# Reshaping a minibinder for a Pseudomonas LTXXQ domain protein

The target is an LTXXQ domain protein from Pseudomonas.

Target sequence: MRKILTAALLTLTLPTLAMAMPENGMRHGGEHAGGHHSRMLEHLDLSKEQHREIRKLMGEQMKSRHEITQRYLEKLPAAERKAMQDELKAARDKQHSAIRALLKPEQQKAFDEQLKKMQERHAERKAFKAWQAEQASKAE

Starting binder sequence: GFSVEEFMAAMDRMERSLAALRRELRRARRLRRRNPGLADRIRKIENEIQVLQIMPPLLKQQYLEENQ

The predicted pose of the binder on its target:
């Protein structure tokens, strides 16, 4: 049960499997019909309410992971934490470039737009939180 | 950084967009027999779906890394 739920979560976060299968599953002898909408959940036949509750539990686990990770990372000097963040960003940028190189030209344009949206929302949220923290400090 | 609520909302938006594109694609493919001009629209939808499917794992990776 736990490994099925874990696999379905990973499958939900990788919708390529769900997208690749809907067109095939309806006409290929049935082994892939609808069974690839979400591999993690295909064996459970969950209700809409159960899906909502599982997503809530997954969110709670992500919060716990963050808290635990932060507690251990706080034991590092700030320079080491910054070095780690710089390396992670560099690896992420390299991955994005490698992915982009596999795409067709019209797909590259769409990929660049999606990356830009993702980065803009992230930057806007960070700036808003920084502004919000500054306002709370002034209210003291 | 990023709250789990913000991450989950972004994932939900991507899932809804993907579902909508899949519905539009199925409809366009059914209508193509009587509407040959839909070929370009179908190709554009297929490309958008292919790109959008790559984004959720990248978004998850970014949010997990930003919380370290």
């Amino acid at each position: 049960m736990r490994k099925i739920l874990t696999a379905a979560l990973l499958t939900l976060t990788l919708p390529t499997l769900a997208m690749a299968m809907p067109e095939n599953g309806m006409r290929h002898g049935g082994e892939h019909a609808g069974g690839h909408h979400s591999r993690m959940l295909e064996h459970l036949d969950l209700s809409k309410e159960q899906h909502r509750e599982i997503r809530k539990l997954m969110g709670e686990q992500m919060k716990s992971r963050h808290e635990i990770t932060q507690r251990y990372l706080e034991k590092l000097p700030a320079a080491e934490r910054k070095a780690m963040q710089d390396e992670l960003k560099a690896a992420r940028d390299k991955q994005h470039s490698a992915i982009r190189a596999l795409l067709k030209p019209e797909q590259q344009k769409a990929f660049d737009e999606q990356l830009k949206k993702m980065q803009e929302r992230h930057a806007e949220r960070k700036a808003f939180k920084a502004w919000q923290a500054e306002q709370a400090s002034k209210a003291e | 950084g990023f709250s789990v609520e913000e991450f989950m909302a972004a994932m939900d938006r991507m899932e809804r967009s993907l579902a909508a594109l899949r519905r539009e694609l199925r409809r366009a493919r059914r209508l193509r027999r009587r509407n040959p001009g839909l070929a370009d629209r179908i190709r554009k939808i297929e490309n958008e779906i292919q790109v959008l499917q790559i984004m959720p794992p990248l978004l998850k990776q970014q949010y997990l890394e930003e919380n370290q």

All structures and binding outcomes here are computed predictions, and none has been measured in an experiment.

## The two binder helices

Trial 1. Does Glu15→Gly give the binder better affinity than the starting design, the first baseline?

Result: No, predicted affinity is about equal, and the baseline stays. In the binder's first helix, Glu15 only grazes target Arg55, and glycine only grazes target Gly34. Salt bridges appear elsewhere, from binder Arg22 to target Glu31 and binder Arg43 to target Glu106, without a net benefit.

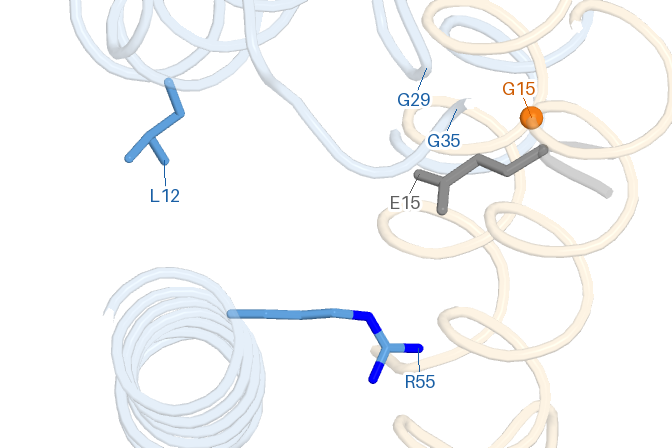
Glu15→Gly near target Leu12 and Arg55, with the old side chain gray, the new one orange and target residues blue. These views use one predicted model apiece and draw its polar contacts as dashes; some don't hold up in repeat predictions, and the text doesn't count them.

Trial 2. Does Glu15→Met + Val51→Ala weaken or strengthen association with the target?

Result: It does neither in the prediction, and the baseline stays. Binder Met15 finds no lasting partner. In the second helix, Val51 rests against target Gln107, Ala110 and Phe111, whereas the smaller alanine meets target Ala110 and Gln114. The binder shifts, bringing its Met14 onto target Met118 but drawing its Leu58 off target Ile99, so gains and losses may cancel.

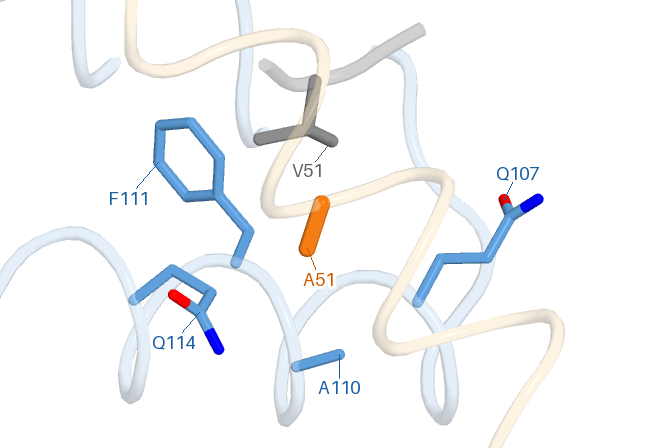
Val51→Ala beside target Gln107, Ala110, Phe111 and Gln114.

Trial 3. Is Arg29→Leu + Leu58→Thr worse at binding than the baseline?

Result: Yes, predicted binding is far worse, and the pair is dropped. Binder Arg29, in the first helix, has no stable target contact, while Leu58, in the second, nestles against target His96, Ile99 and Phe111. The variant cannot be placed reliably. Small, polar threonine probably suits this largely hydrophobic patch poorly, though the trial does not separate the swaps.

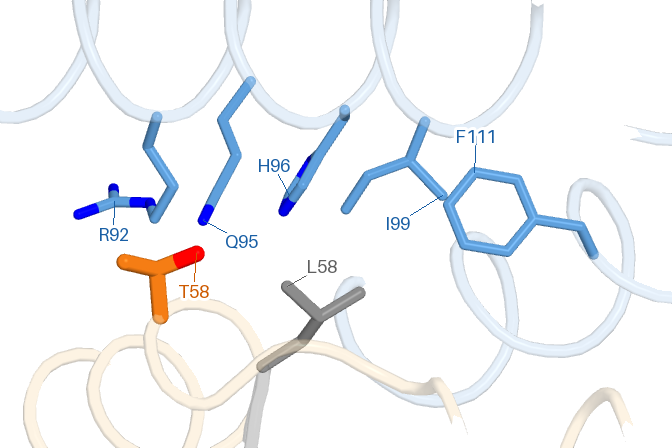
Leu58→Thr laid onto the earlier design's pose, near target His96, Ile99 and Phe111.

Trial 4. Does Glu48→Val + Ile54→Val improve on the baseline's affinity?

Result: No, predicted affinity is poorer, and neither swap is kept. Both lie in the binder's second helix, where Glu48 has no regular partner and Ile54 leans on target Phe111. The variant's position is uncertain. Shortening isoleucine may loosen packing against the ring, but the lost charge could also matter.

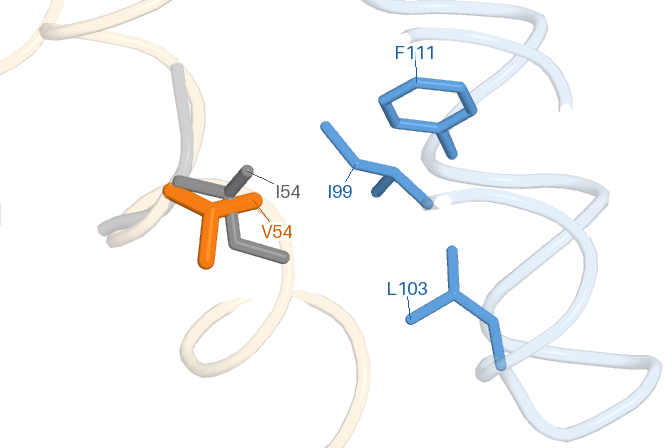
Ile54→Val near target Ile99, Leu103 and Phe111.

## The far end of the second helix and the N-terminal loop

Trial 5. Does Pro56→Lys + Asn67→His weaken or strengthen the association?

Result: The modelled association is about the same, so the baseline stands. Binder position 56 has no consistent contact with either side chain. Binder His67 still lies against target His66 but lacks the backbone hydrogen bonds that Asn67 makes with target His66 and Gln70. Those bonds appear dispensable, at least in this pairing.

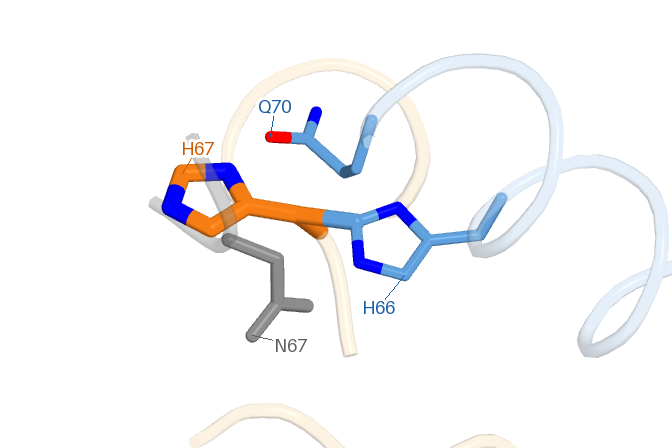
Asn67→His beside target His66 and Gln70.

Trial 6. Is the Leu58→Ala variant worse at binding than the baseline?

Result: Yes, it is predicted to be far worse, and leucine stays. No dependable bound arrangement emerges. This swap isolates binder position 58, and the likely explanation is that alanine's methyl group cannot fill the space leucine occupies against target His96, Ile99 and Phe111.

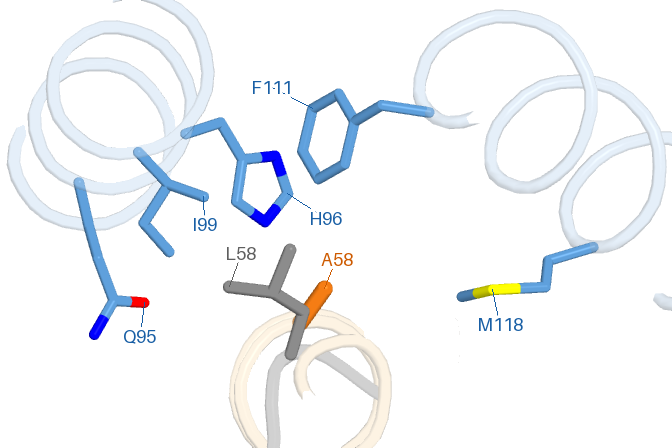
Leu58→Ala among target His96, Ile99, Phe111 and Met118.

Trial 7. Does Pro57→Ser give better affinity than the baseline has?

Result: No, computed affinity is about equal, and the swap is set aside. Binder Pro57 rests on target Thr13, while serine holds no lasting contact. The binder moves, and its Glu66 loses a salt bridge to target Arg92, as it also does in trial 5. Neither contact seems essential.

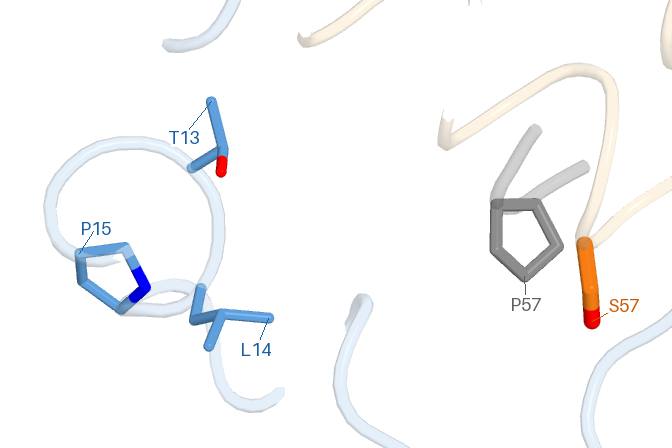
Pro57→Ser near target Thr13, Leu14 and Pro15.

Trial 8. Does Phe2→Met weaken or strengthen the association?

Result: It strengthens the predicted association, and this variant becomes the baseline. In the binder's N-terminal loop, Phe2 presses against target His122, which methionine only brushes. A flexible side chain may let the binder settle differently, and the pose does change, but the contacts do not explain the gain.

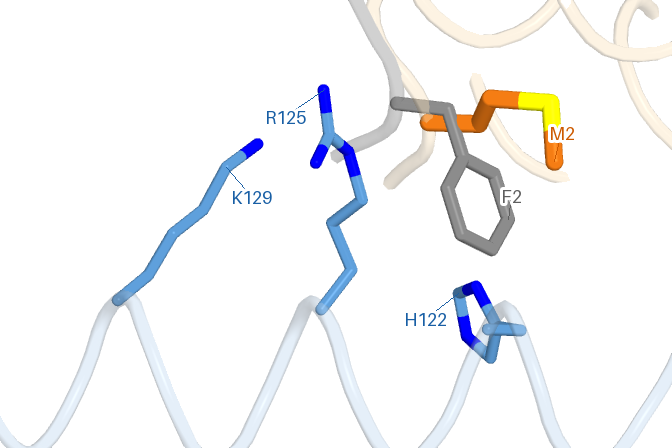
Phe2→Met near target His122, Arg125 and Lys129.

## Around target Arg125 and Met62

Trial 9. Is Glu6→Arg + Leu58→Lys worse at binding than the baseline?

Result: Yes, modelled binding is far worse, and both swaps are discarded. Binder Glu6, in the first helix, forms salt bridges with target Arg125 and Lys129, where arginine would face like charges. Lysine at binder position 58 would bring charge into the patch around target Ile99 and Phe111. Either could explain why the variant finds no convincing placement.

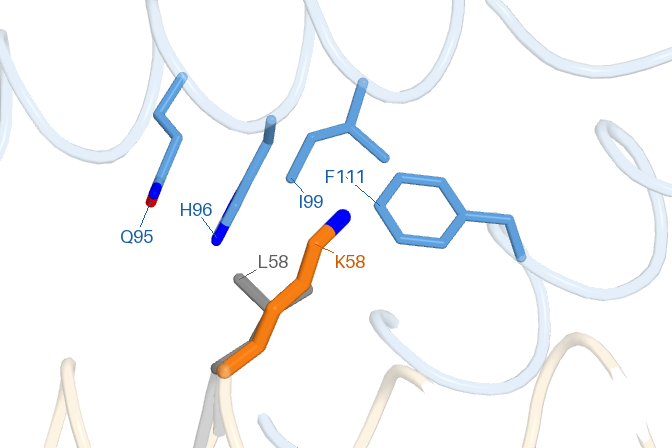
Leu58→Lys laid onto the earlier design's pose, near target His96, Ile99 and Phe111.

Trial 10. Does Glu6→Val + Met8→Gly give the binder better affinity?

Result: No, expected affinity is poorer, and the baseline holds. Binder Val6 still touches target Arg125 but cannot form salt bridges. Nearby, Gly8 loses methionine's packing against target Arg55 and Gly59, and may also loosen the helix. The binder shifts, breaking the bridge from its Asp12 to target Arg55. The cost cannot be assigned to one swap.

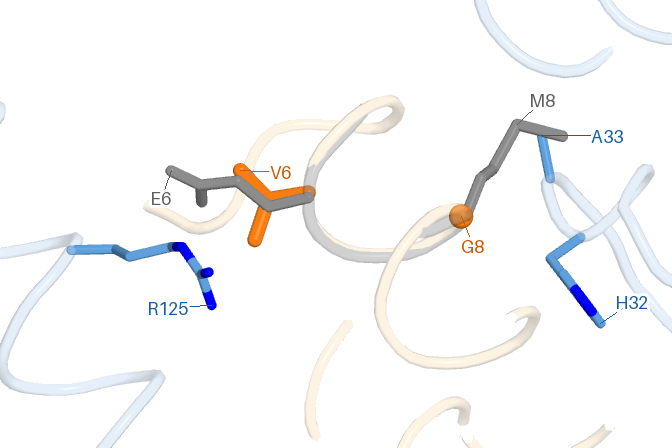
Glu6→Val + Met8→Gly near target His32, Ala33 and Arg125, with the old binder laid onto the new pose.

Trial 11. Does Tyr63→Glu weaken or strengthen the association?

Result: It greatly weakens the predicted association, so tyrosine stays. Binder Tyr63, late in the second helix, lies against target Met62, and with glutamate the complex is no longer modelled with confidence. Aromatic rings pack well on methionine, and a charged carboxylate is probably a poor substitute.

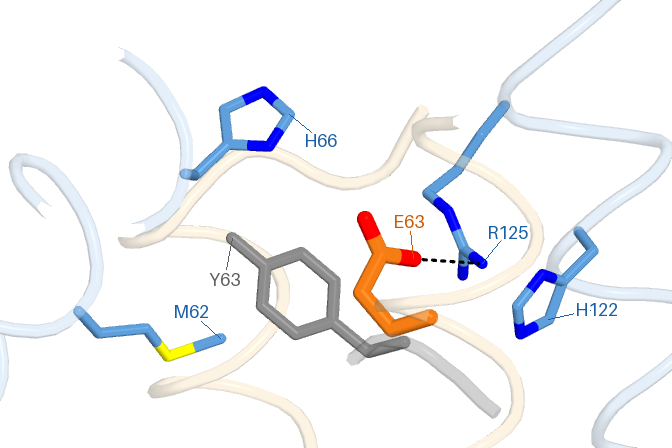
Tyr63→Glu near target Met62, His66, His122 and Arg125.

Trial 12. Is Phe7→Gly + Lys60→Arg worse at binding than the baseline?

Result: Yes, computed binding is far worse, and the pair is dropped. Binder Phe7 meets target Met62 from the first helix, while Lys60, in the second, has no settled partner. The variant lacks a trustworthy pose. Removing the ring seems a likelier cause than exchanging positive side chains, but neither swap is tested alone.

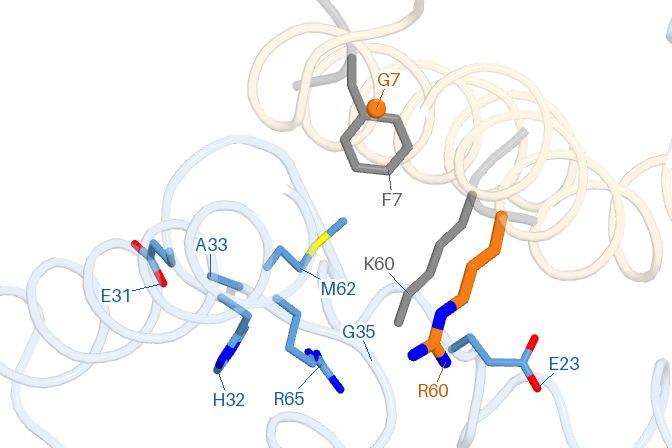
Phe7→Gly + Lys60→Arg near target Glu31, Met62 and Arg65.

Trial 13. Does Lys60→Tyr give better affinity than the baseline has?

Result: Yes, predicted affinity is far better, and Tyr60 joins Met2 in the baseline. Where lysine makes no lasting contact, tyrosine reaches target Met62, plausibly burying more of its nonpolar surface. The accompanying shift may also contribute: binder Ile54 settles on target Phe111, binder Gln62 hydrogen-bonds to the backbone of target Met118, and binder Glu66 replaces Glu6 as the salt-bridge partner of target Arg125.

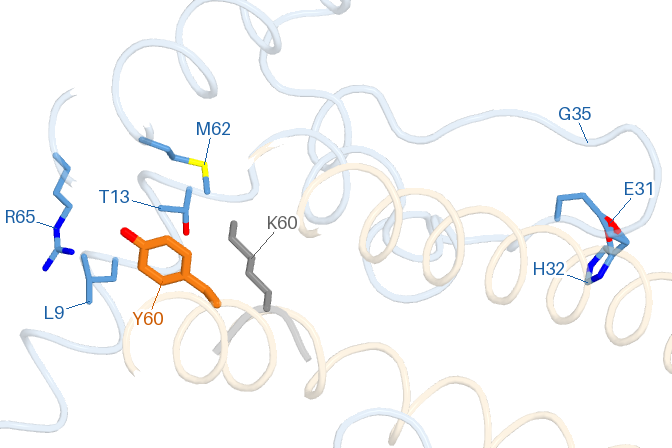
Lys60→Tyr near target Leu9, Thr13, Met62 and Arg65.

## Toward the target's N-terminal helix

Trial 14. Does Arg13→Asp + Pro56→Val weaken or strengthen the association?

Result: It weakens the modelled association, and the baseline stays. Binder Arg13, in the first helix, sits near the like charge of target Arg121; aspartate removes that repulsion but finds no partner. In the second helix, Val56 just skims target Leu12. The binder moves and its Ile54 leaves target Phe111, which may outweigh new contacts with target Gln114 and Met118.

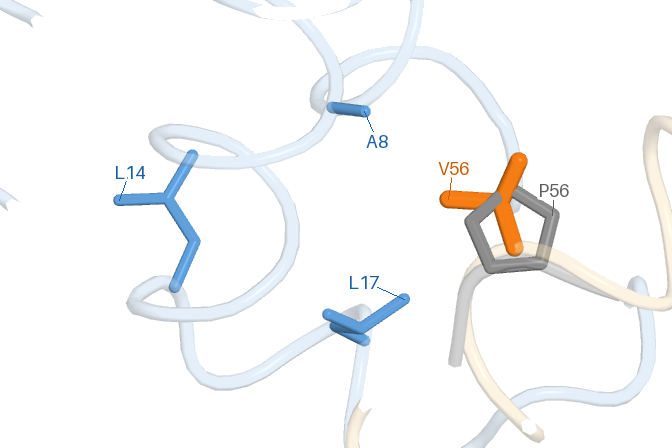
Pro56→Val near target Ala8, Leu14 and Leu17.

Trial 15. Is the Met8→Trp variant worse at binding than the baseline?

Result: No, predicted binding is roughly equivalent, and the swap is not kept. Binder Trp8 retains methionine's packing against target Arg55 and Met58 and adds target Leu9, but loses a backbone hydrogen bond with Arg55. Binder Met11 and Glu15 also reach target Leu5 as the pose changes. More contact does not necessarily improve a design.

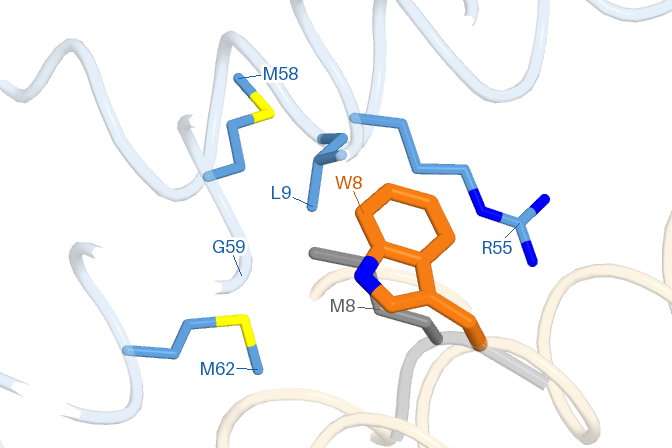
Met8→Trp among target Leu9, Arg55, Met58 and Met62.

Trial 16. Does Met8→Phe + Met14→Leu give the binder better affinity?

Result: Yes, predicted affinity is better, and both swaps enter the baseline. Binder Phe8 keeps contact with target Arg55 and trades target Met58 for Leu9, Gly59 and Met62. Further along the first helix, Leu14 lightly touches target Leu5 and Gln114, where methionine has no stable contact. Binder Leu64 also gains packing against target Arg65. Another ring on target Met62 could explain why this variant fares differently from Trp8, but Leu14 may share the credit.

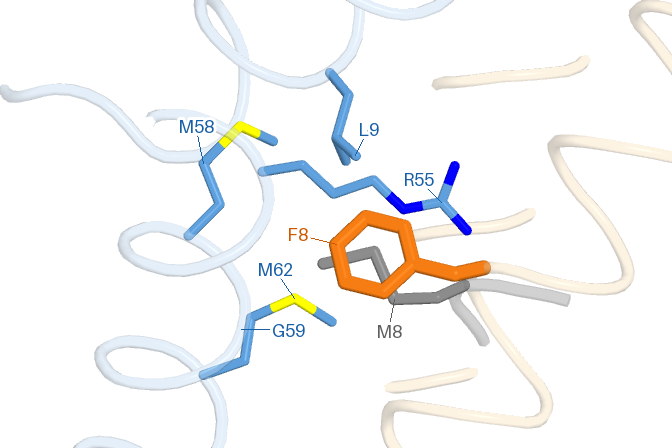
Met8→Phe among target Leu9, Arg55, Gly59 and Met62.

## What this target wants from a binder

The best design carries Phe2→Met + Met8→Phe + Met14→Leu + Lys60→Tyr. It is predicted to bind far better than the start, with a confidently modelled interface.

Final binder sequence: GMSVEEFFAAMDRLERSLAALRRELRRARRLRRRNPGLADRIRKIENEIQVLQIMPPLLYQQYLEENQ

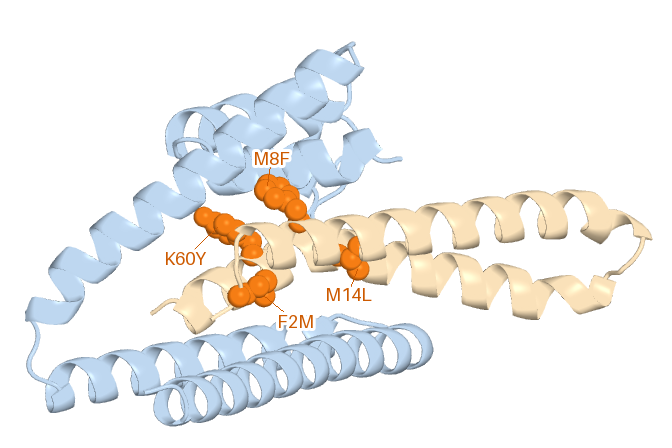
The whole final complex, with the target pale blue, the binder pale orange and side chains that differ from the start as orange spheres.

The predictions favor covering two largely nonpolar sites. At target His96, Ile99 and Phe111, they favor leucine at binder position 58, probably supported by Ile54. Around target Met62, they favor aromatic rings: binder Tyr60 and Tyr63 have support from single swaps, while Phe7 and Phe8 have it only from pairs. They also prefer methionine to phenylalanine at binder position 2, for unclear reasons.

The changes to avoid are shrinking binder Leu58 or putting an acid in place of Tyr63. Paired swaps also caution against polarity or charge at binder position 58, glycine at 7 or 8, and loss of the acid at 6. Binder positions 15, 51, 57 and 67 tolerate the swaps tried, with little change in predicted binding.